# Design review: a minibinder for a phage gp6-like connector protein

The target is the phage gp6-like head-tail connector protein from Sphingomonadaceae.

Target sequence: MAEPVTLSEIKVHLRIDEDVTDEDEALEAMILAARRTVELRTRRTIVGAAPTLIEADLETARHAIKLLVGTMYADREGGREPGLVQWLLDPLIAFDDGSEP

Starting binder: NNGKRKIPTGFMSLDFLEDMFETQLKLIRGMKSIRRVRRSAEELQRIIEEEEYSDKQEKIRKKYLKKIKKALRELIARSQ

Backbone model:
Amino acid sequence: MAEPVTLSEIKVHLRIDEDVTDEDEALEAMILAARRTVELRTRRTIVGAAPTLIEADLETARHAIKLLVGTMYADREGGREPGLVQWLLDPLIAFDDGSEP
Amino acid sequence: NNGKRKIPTGFMSLDFLEDMFETQLKLIRGMKSIRRVRRSAEELQRIIEEEEYSDKQEKIRKKYLKKIKKALRELIARSQ
């Protein structure tokens, strides 16, 4: 299963030229880590056989992933997570009874 | 480095912010009840308002904050 946010999309987001490839491996690791973070915090899945973050919820998750990658990338220089991440994730979080929101 | 920015919100393009806010408006407008909203409307507004924005980002925030407030009021009304 492919990551919901591509390396090319992240480069656009971070204003990195497509032909600059020396950070590609690190960026891919950040995408994977961000996606896993979203899955953990929401208790829902994006990658796998039966994903539950789909359709409109997936679009919100994609924005959260981009913000998290941006934070990880800026954290090399002391950045902090924007409150916007929690704003995006709150409506995605699975209910305590296991039902989907 | 090429295109790097150091501030927490400086990497966000104006297009990204518009798309993010539009996506959230569509999500809120599609909600059937306020149960998905984990925080009060005041807390959500505070989270949006507390971020640091560039002047150009601020124009987008002000436009969408008004729309988000309206969408939340409509959600509350249809949830009662």

All structures and binding effects here are computed estimates, which only experiments could confirm.

## The binder's first helix and the target's H63–L88 surface

The first variant carries F16→R and E51→N, and is predicted to bind far more weakly than the starting design. Binder F16 originally lies against target H13, H63, K66 and L67, while binder E51 hydrogen-bonds to the backbone of target G83. The variant cannot be placed reliably on the target. Burying a charge where a ring sat is a plausible cost, though either swap could be responsible.

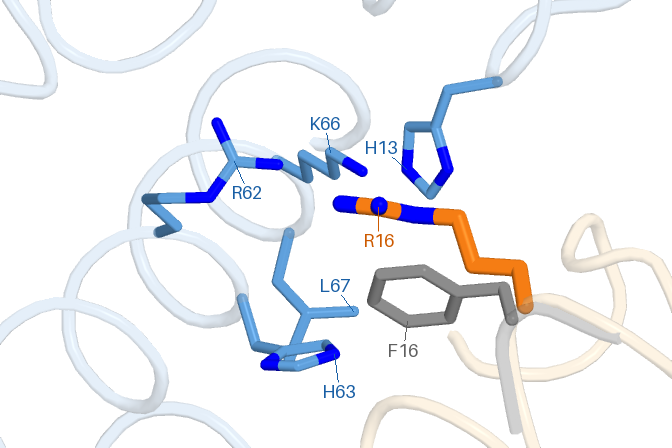
F16→R is laid onto the earlier pose, with the old side chain gray, the new one orange and target H13, H63, K66 and L67 blue. Dashes in these pictures mark polar contacts in a single prediction; the text counts only contacts that most of the models share.

Together, M20→T and F21→V make the modelled binder much less sticky. Binder M20 had reached target H63, L84 and L88, and its neighbor F21 had leaned on target W87. No dependable complex emerges, perhaps because the shorter, branched side chains leave this largely hydrophobic surface unfilled and favor a helix less.

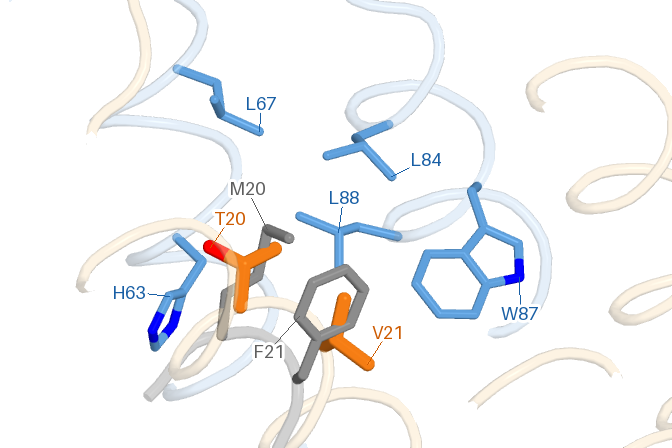
M20→T and F21→V appear with target H63, L67, L84, W87 and L88.

With K6→R, M20→Y and R38→E in place, the binder is expected to bind far worse. Beforehand, binder K6 touches target E77 from the opening loop, and binder R38 meets target D90 and I93 from the second helix. The new arrangement is uncertain. Tyrosine may be too bulky for methionine's place, and glutamate may repel target D90.

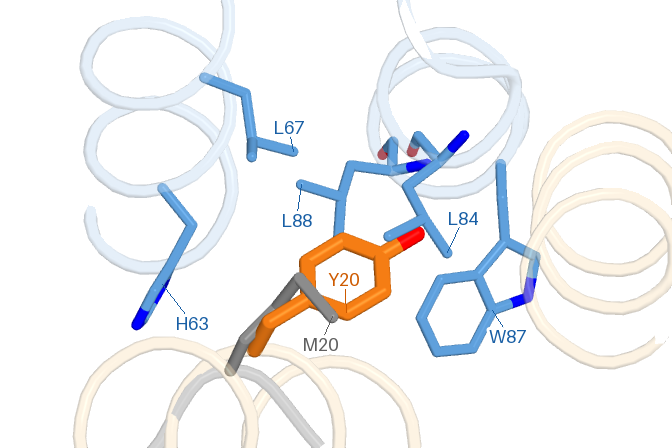
M20→Y is overlaid on the earlier pose among target H63, L67, L84, W87 and L88.

## The second helix, along target G83 to P91

The next variant introduces R36→M and R39→S, and predicted affinity falls sharply. The binder's original arginines form salt bridges, R36 with target D57 and R39 with target D90. Neutral replacements cannot pair with those charges, a likely explanation, although the model offers no trustworthy new contacts.

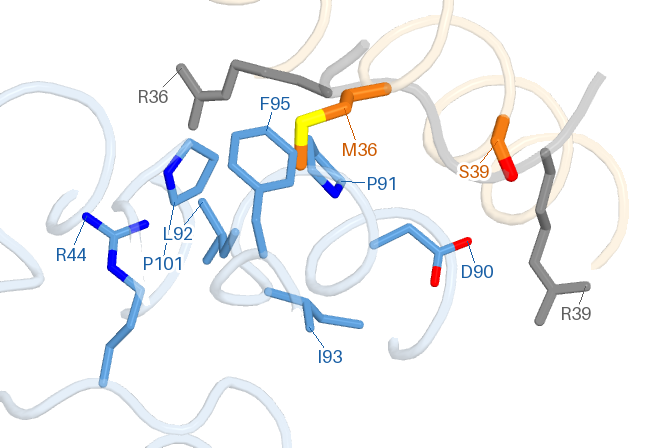
R36→M and R39→S are laid onto the earlier pose near target R44, D90, P91 and P101.

The pair R38→M and L44→D greatly underperforms the best design so far in the prediction. Binder R38 had sat beside target D90, and binder L44 against target W87. How the variant docks is unresolved, but aspartate, which prefers water, seems a poor partner for the face of an indole ring.

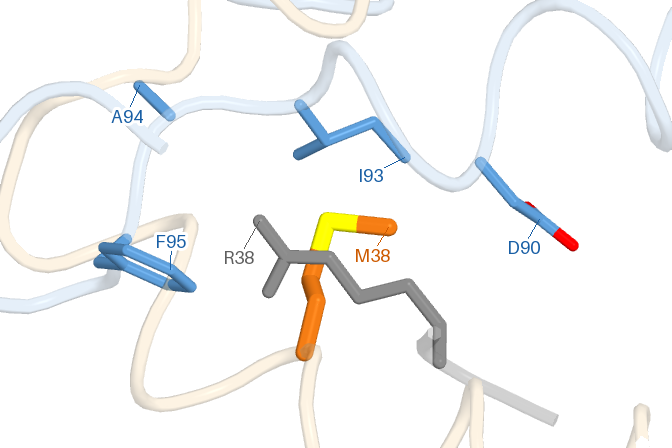
R38→M is superimposed on the earlier pose beside target D90, I93, A94 and F95.

With F16→H, R39→F and E51→W, computed binding suffers heavily. The swaps put a more polar ring by target L67, remove the charge paired with target D90, and add bulk near target P82 and G83. Without a credible bound structure, their effects cannot be separated.

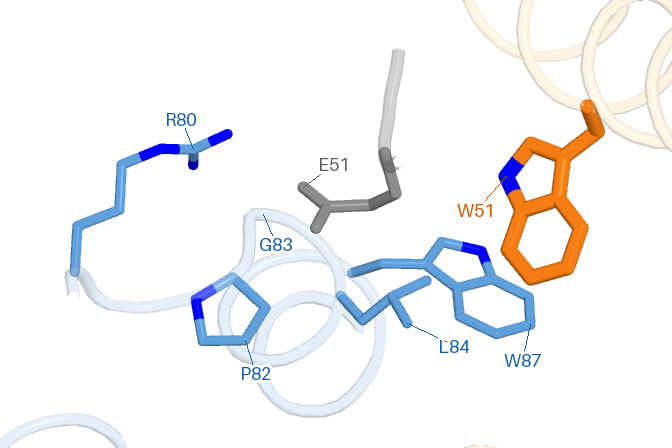
E51→W is laid onto the earlier pose by target R80, P82, G83, L84 and W87.

## The opening loop and both ends of the first helix

A variant with F11→A and E51→D is predicted to bind about as strongly as the best design so far, and is not carried forward. Binder F11 had covered target H13, L67 and G70, whereas alanine only grazes target R15. Binder D51 keeps the hydrogen bond to target G83's backbone and adds one to that of target L84, which binder I48 now also touches. These gains may offset the missing ring.

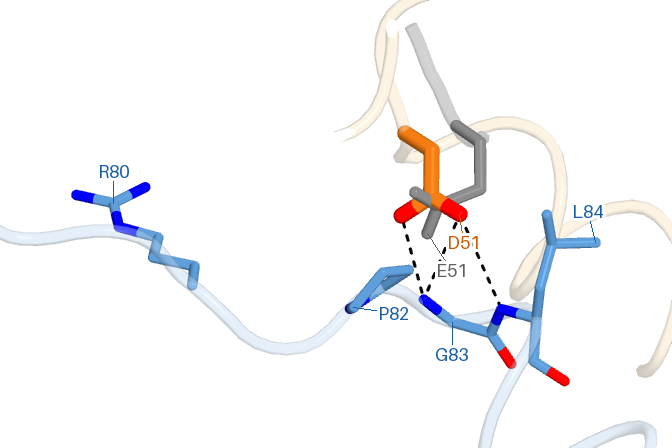
E51→D is shown with target R80, P82, G83 and L84.

Combining K6→H, M12→F and T23→L leaves the binder far less sticky in the model. Binder M12 had nestled against target L67 and L84, and binder T23 against target E59 and H63. The variant finds no convincing placement. A rigid ring may fit less readily than flexible methionine, and leucine may crowd a polar spot.

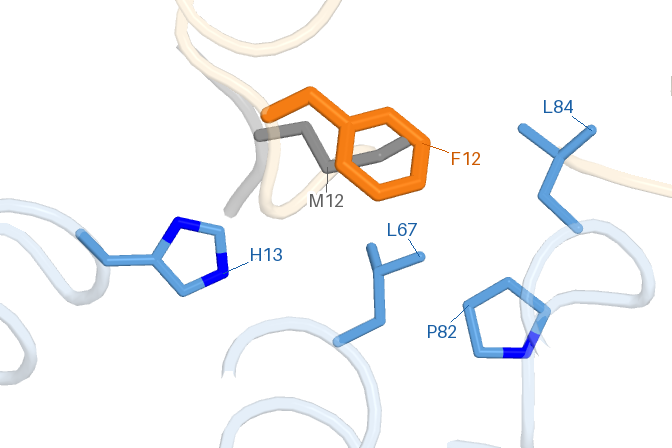
M12→F is shown among target H13, L67, P82 and L84.

With G10→D and L27→I, the binder is expected to bind better, and this becomes the best design so far. Binder G10 only brushed target R15, but D10 hydrogen-bonds to it through its own backbone. Binder position 27 trades target P91 for A56 and T60, small residues that may suit isoleucine's branch near the backbone.

The whole binder also shifts. Its Q24 gains a hydrogen bond to target W87's backbone, and its R36 no longer sits near the like charge of target R44, although its F11 and T23 give up some packing. Neither swap can be credited alone.

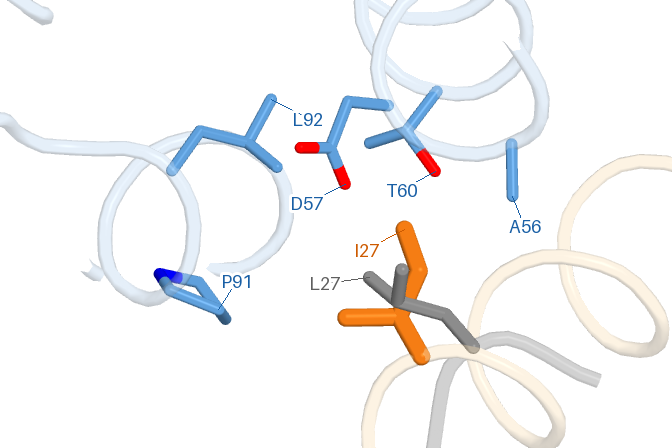
L27→I appears with target A56, D57, T60, P91 and L92.

## The edge of target W87 and D90

Adding S13→T, E43→T and E74→K to that design lowers predicted affinity steeply. Binder E43 had sat near the like charge of target D90, whereas T43 hydrogen-bonds to it and touches target W87. However, binder R39 loses its salt bridge to target D90, and binder S40 its backbone hydrogen bond to target W87. Binder position 13 still only skims target R15, and position 74, in the third helix, has no lasting target contact in either form.

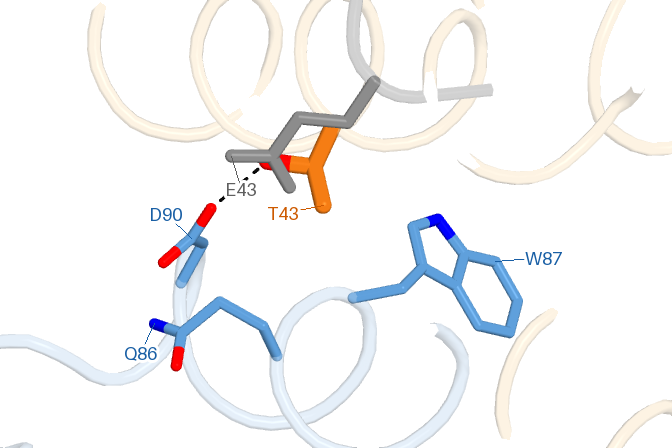
E43→T is shown beside target Q86, W87 and D90.

The set S13→T, E43→T and R61→Q far outperforms the best design so far in the prediction, and takes its place. Binder T43 rests on target W87, presumably relieving repulsion from target D90, while Q61 in the third helix now just reaches target L84. In the opening loop, binder R5 gains a hydrogen bond to target E81's backbone, and binder P8 settles against target T71 and R80.

The preceding variant has the same threonines, so the gap between the two comes from adding R61→Q, omitting E74→K, or both. Direct contacts at those positions do not explain its size.

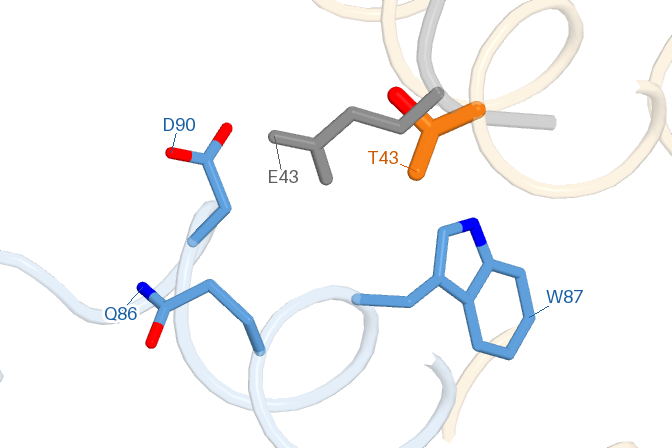
E43→T is drawn in this variant with target Q86, W87 and D90.

## The loops around target R80 to G83

With I7→V and E51→Y, modelled binding suffers badly. Binder I7 had pressed on target R80 and P82, which the shorter valine scarcely reaches. Binder Y51 touches target G83 without glutamate's hydrogen bond. Binder R5 and D10 lose their hydrogen bonds too, suggesting a looser opening loop.

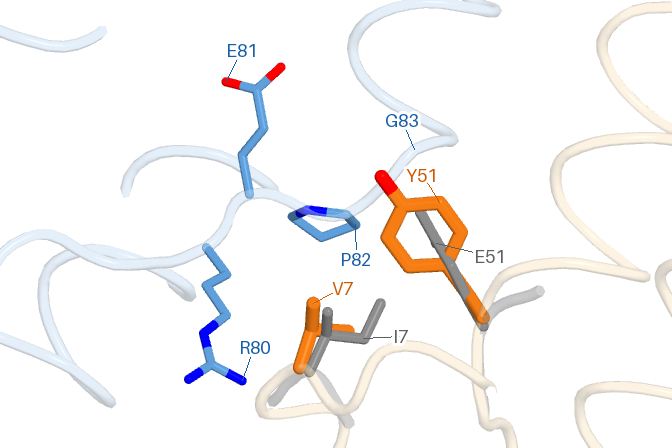
I7→V and E51→Y appear with target R80, E81, P82 and G83.

The variant bearing K6→D, M12→W and Q61→Y is predicted to bind much more weakly than the best design so far. Binder W12 keeps methionine's partners, target L67 and P82. Binder Y61 sits more firmly on target L84, while position 6 loses its faint contact with target R80. Binder R5 and P8 let go of target E81 and R80 respectively, so the added bulk or reversed charge may displace the loop.

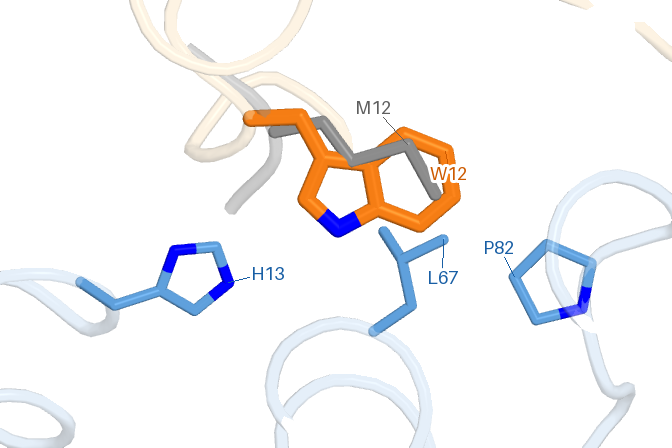
M12→W is shown with target H13, L67 and P82.

## The central face, from target H13 to T60 and W87

Swapping F16→I and M20→I makes the computed binder far less sticky. Where binder F16 spanned target H13, H63, K66 and L67, isoleucine only glances off H13. Binder I20 keeps target H63 and L88 but exchanges L84 for L67. Both replacements are hydrophobic, which suggests that reach and shape matter here as well.

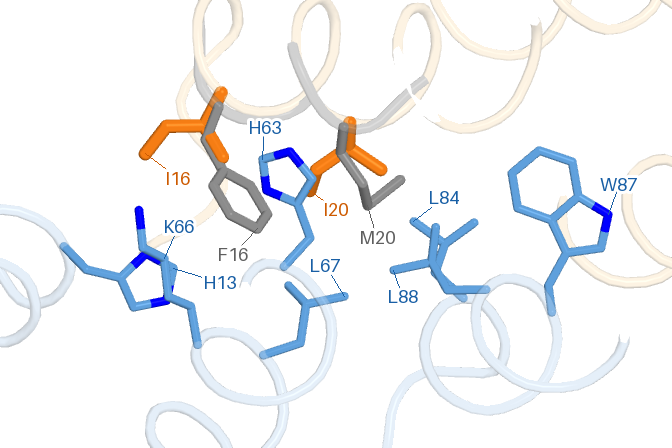
F16→I and M20→I appear among target H13, H63, K66, L67, L84 and L88.

With F11→L and R39→K in place, the binder is expected to bind much worse. Binder L11 retains target L14 and G70 but not H13 or L67. Binder K39, though still positive, loses the salt bridge to target D90. Since alanine at position 11 was tolerated earlier, the lost bridge is a reasonable suspect, but that variant had a different background and a possibly compensating swap.

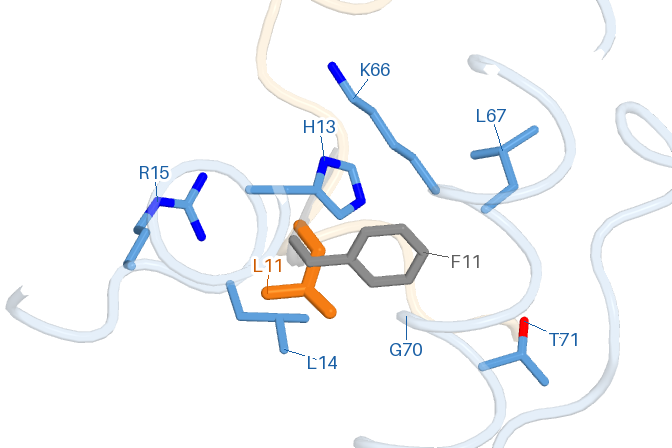
F11→L is shown with target H13, L14, R15, L67 and G70.

When Q24→N and Y53→M are introduced, predicted affinity falls. Binder N24 still lies against target W87 and L88, but lacks glutamine's hydrogen bonds to target T60 and the W87 backbone, probably because its side chain is a carbon shorter. Binder M53 hardly meets target L84, where tyrosine had rested.

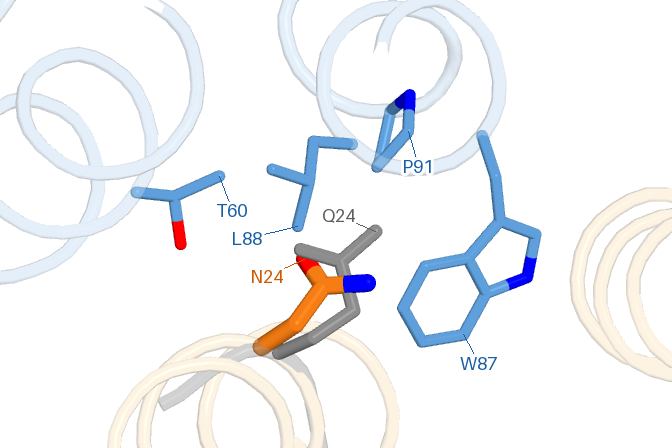
Q24→N appears with target T60, W87, L88 and P91.

## The whole interface

The best design overall carries G10→D, S13→T, L27→I, E43→T and R61→Q. It is predicted to bind far better than the start, with a confidently modelled interface.

Final binder: NNGKRKIPTDFMTLDFLEDMFETQLKIIRGMKSIRRVRRSAETLQRIIEEEEYSDKQEKIQKKYLKKIKKALRELIARSQ

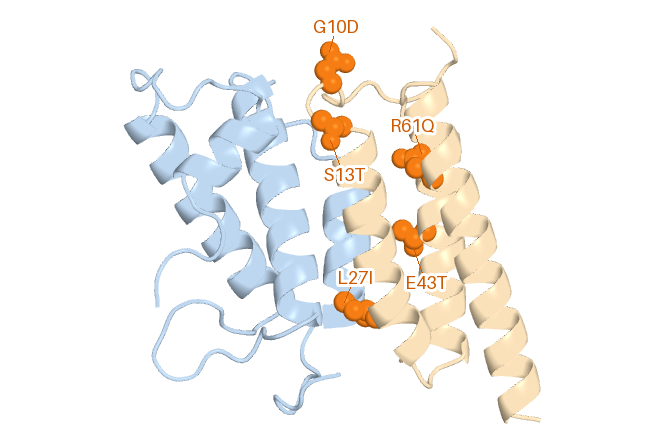
The final complex shows the target in pale blue, the binder in pale orange and the side chains that differ from the start as orange spheres.

Because every variant combines swaps, preferences at single positions remain inferences. The predictions favor a closely fitted hydrophobic center, with an aromatic ring at binder position 16 against target H13, H63 and L67, and a flexible methionine at 20 against target L84 and L88. Binder F21, L44, I47 and I68 supply nonpolar packing around target W87.

Around that center, they favor polar groups with enough reach: binder Q24 for target T60 and W87, binder R39 for target D90, and an acidic side chain at binder 51 for target G83's backbone. The improved designs also place binder D10 by target R15 and binder I27 by target A56 and T60, and the best adds a small neutral residue at binder 43.

The predictions argue against putting charge into the hydrophobic center, shortening its side chains, adding rings at binder 12, 20 or 51, placing acids beside target D90, and loosening the opening loop's hold on target R80 and E81.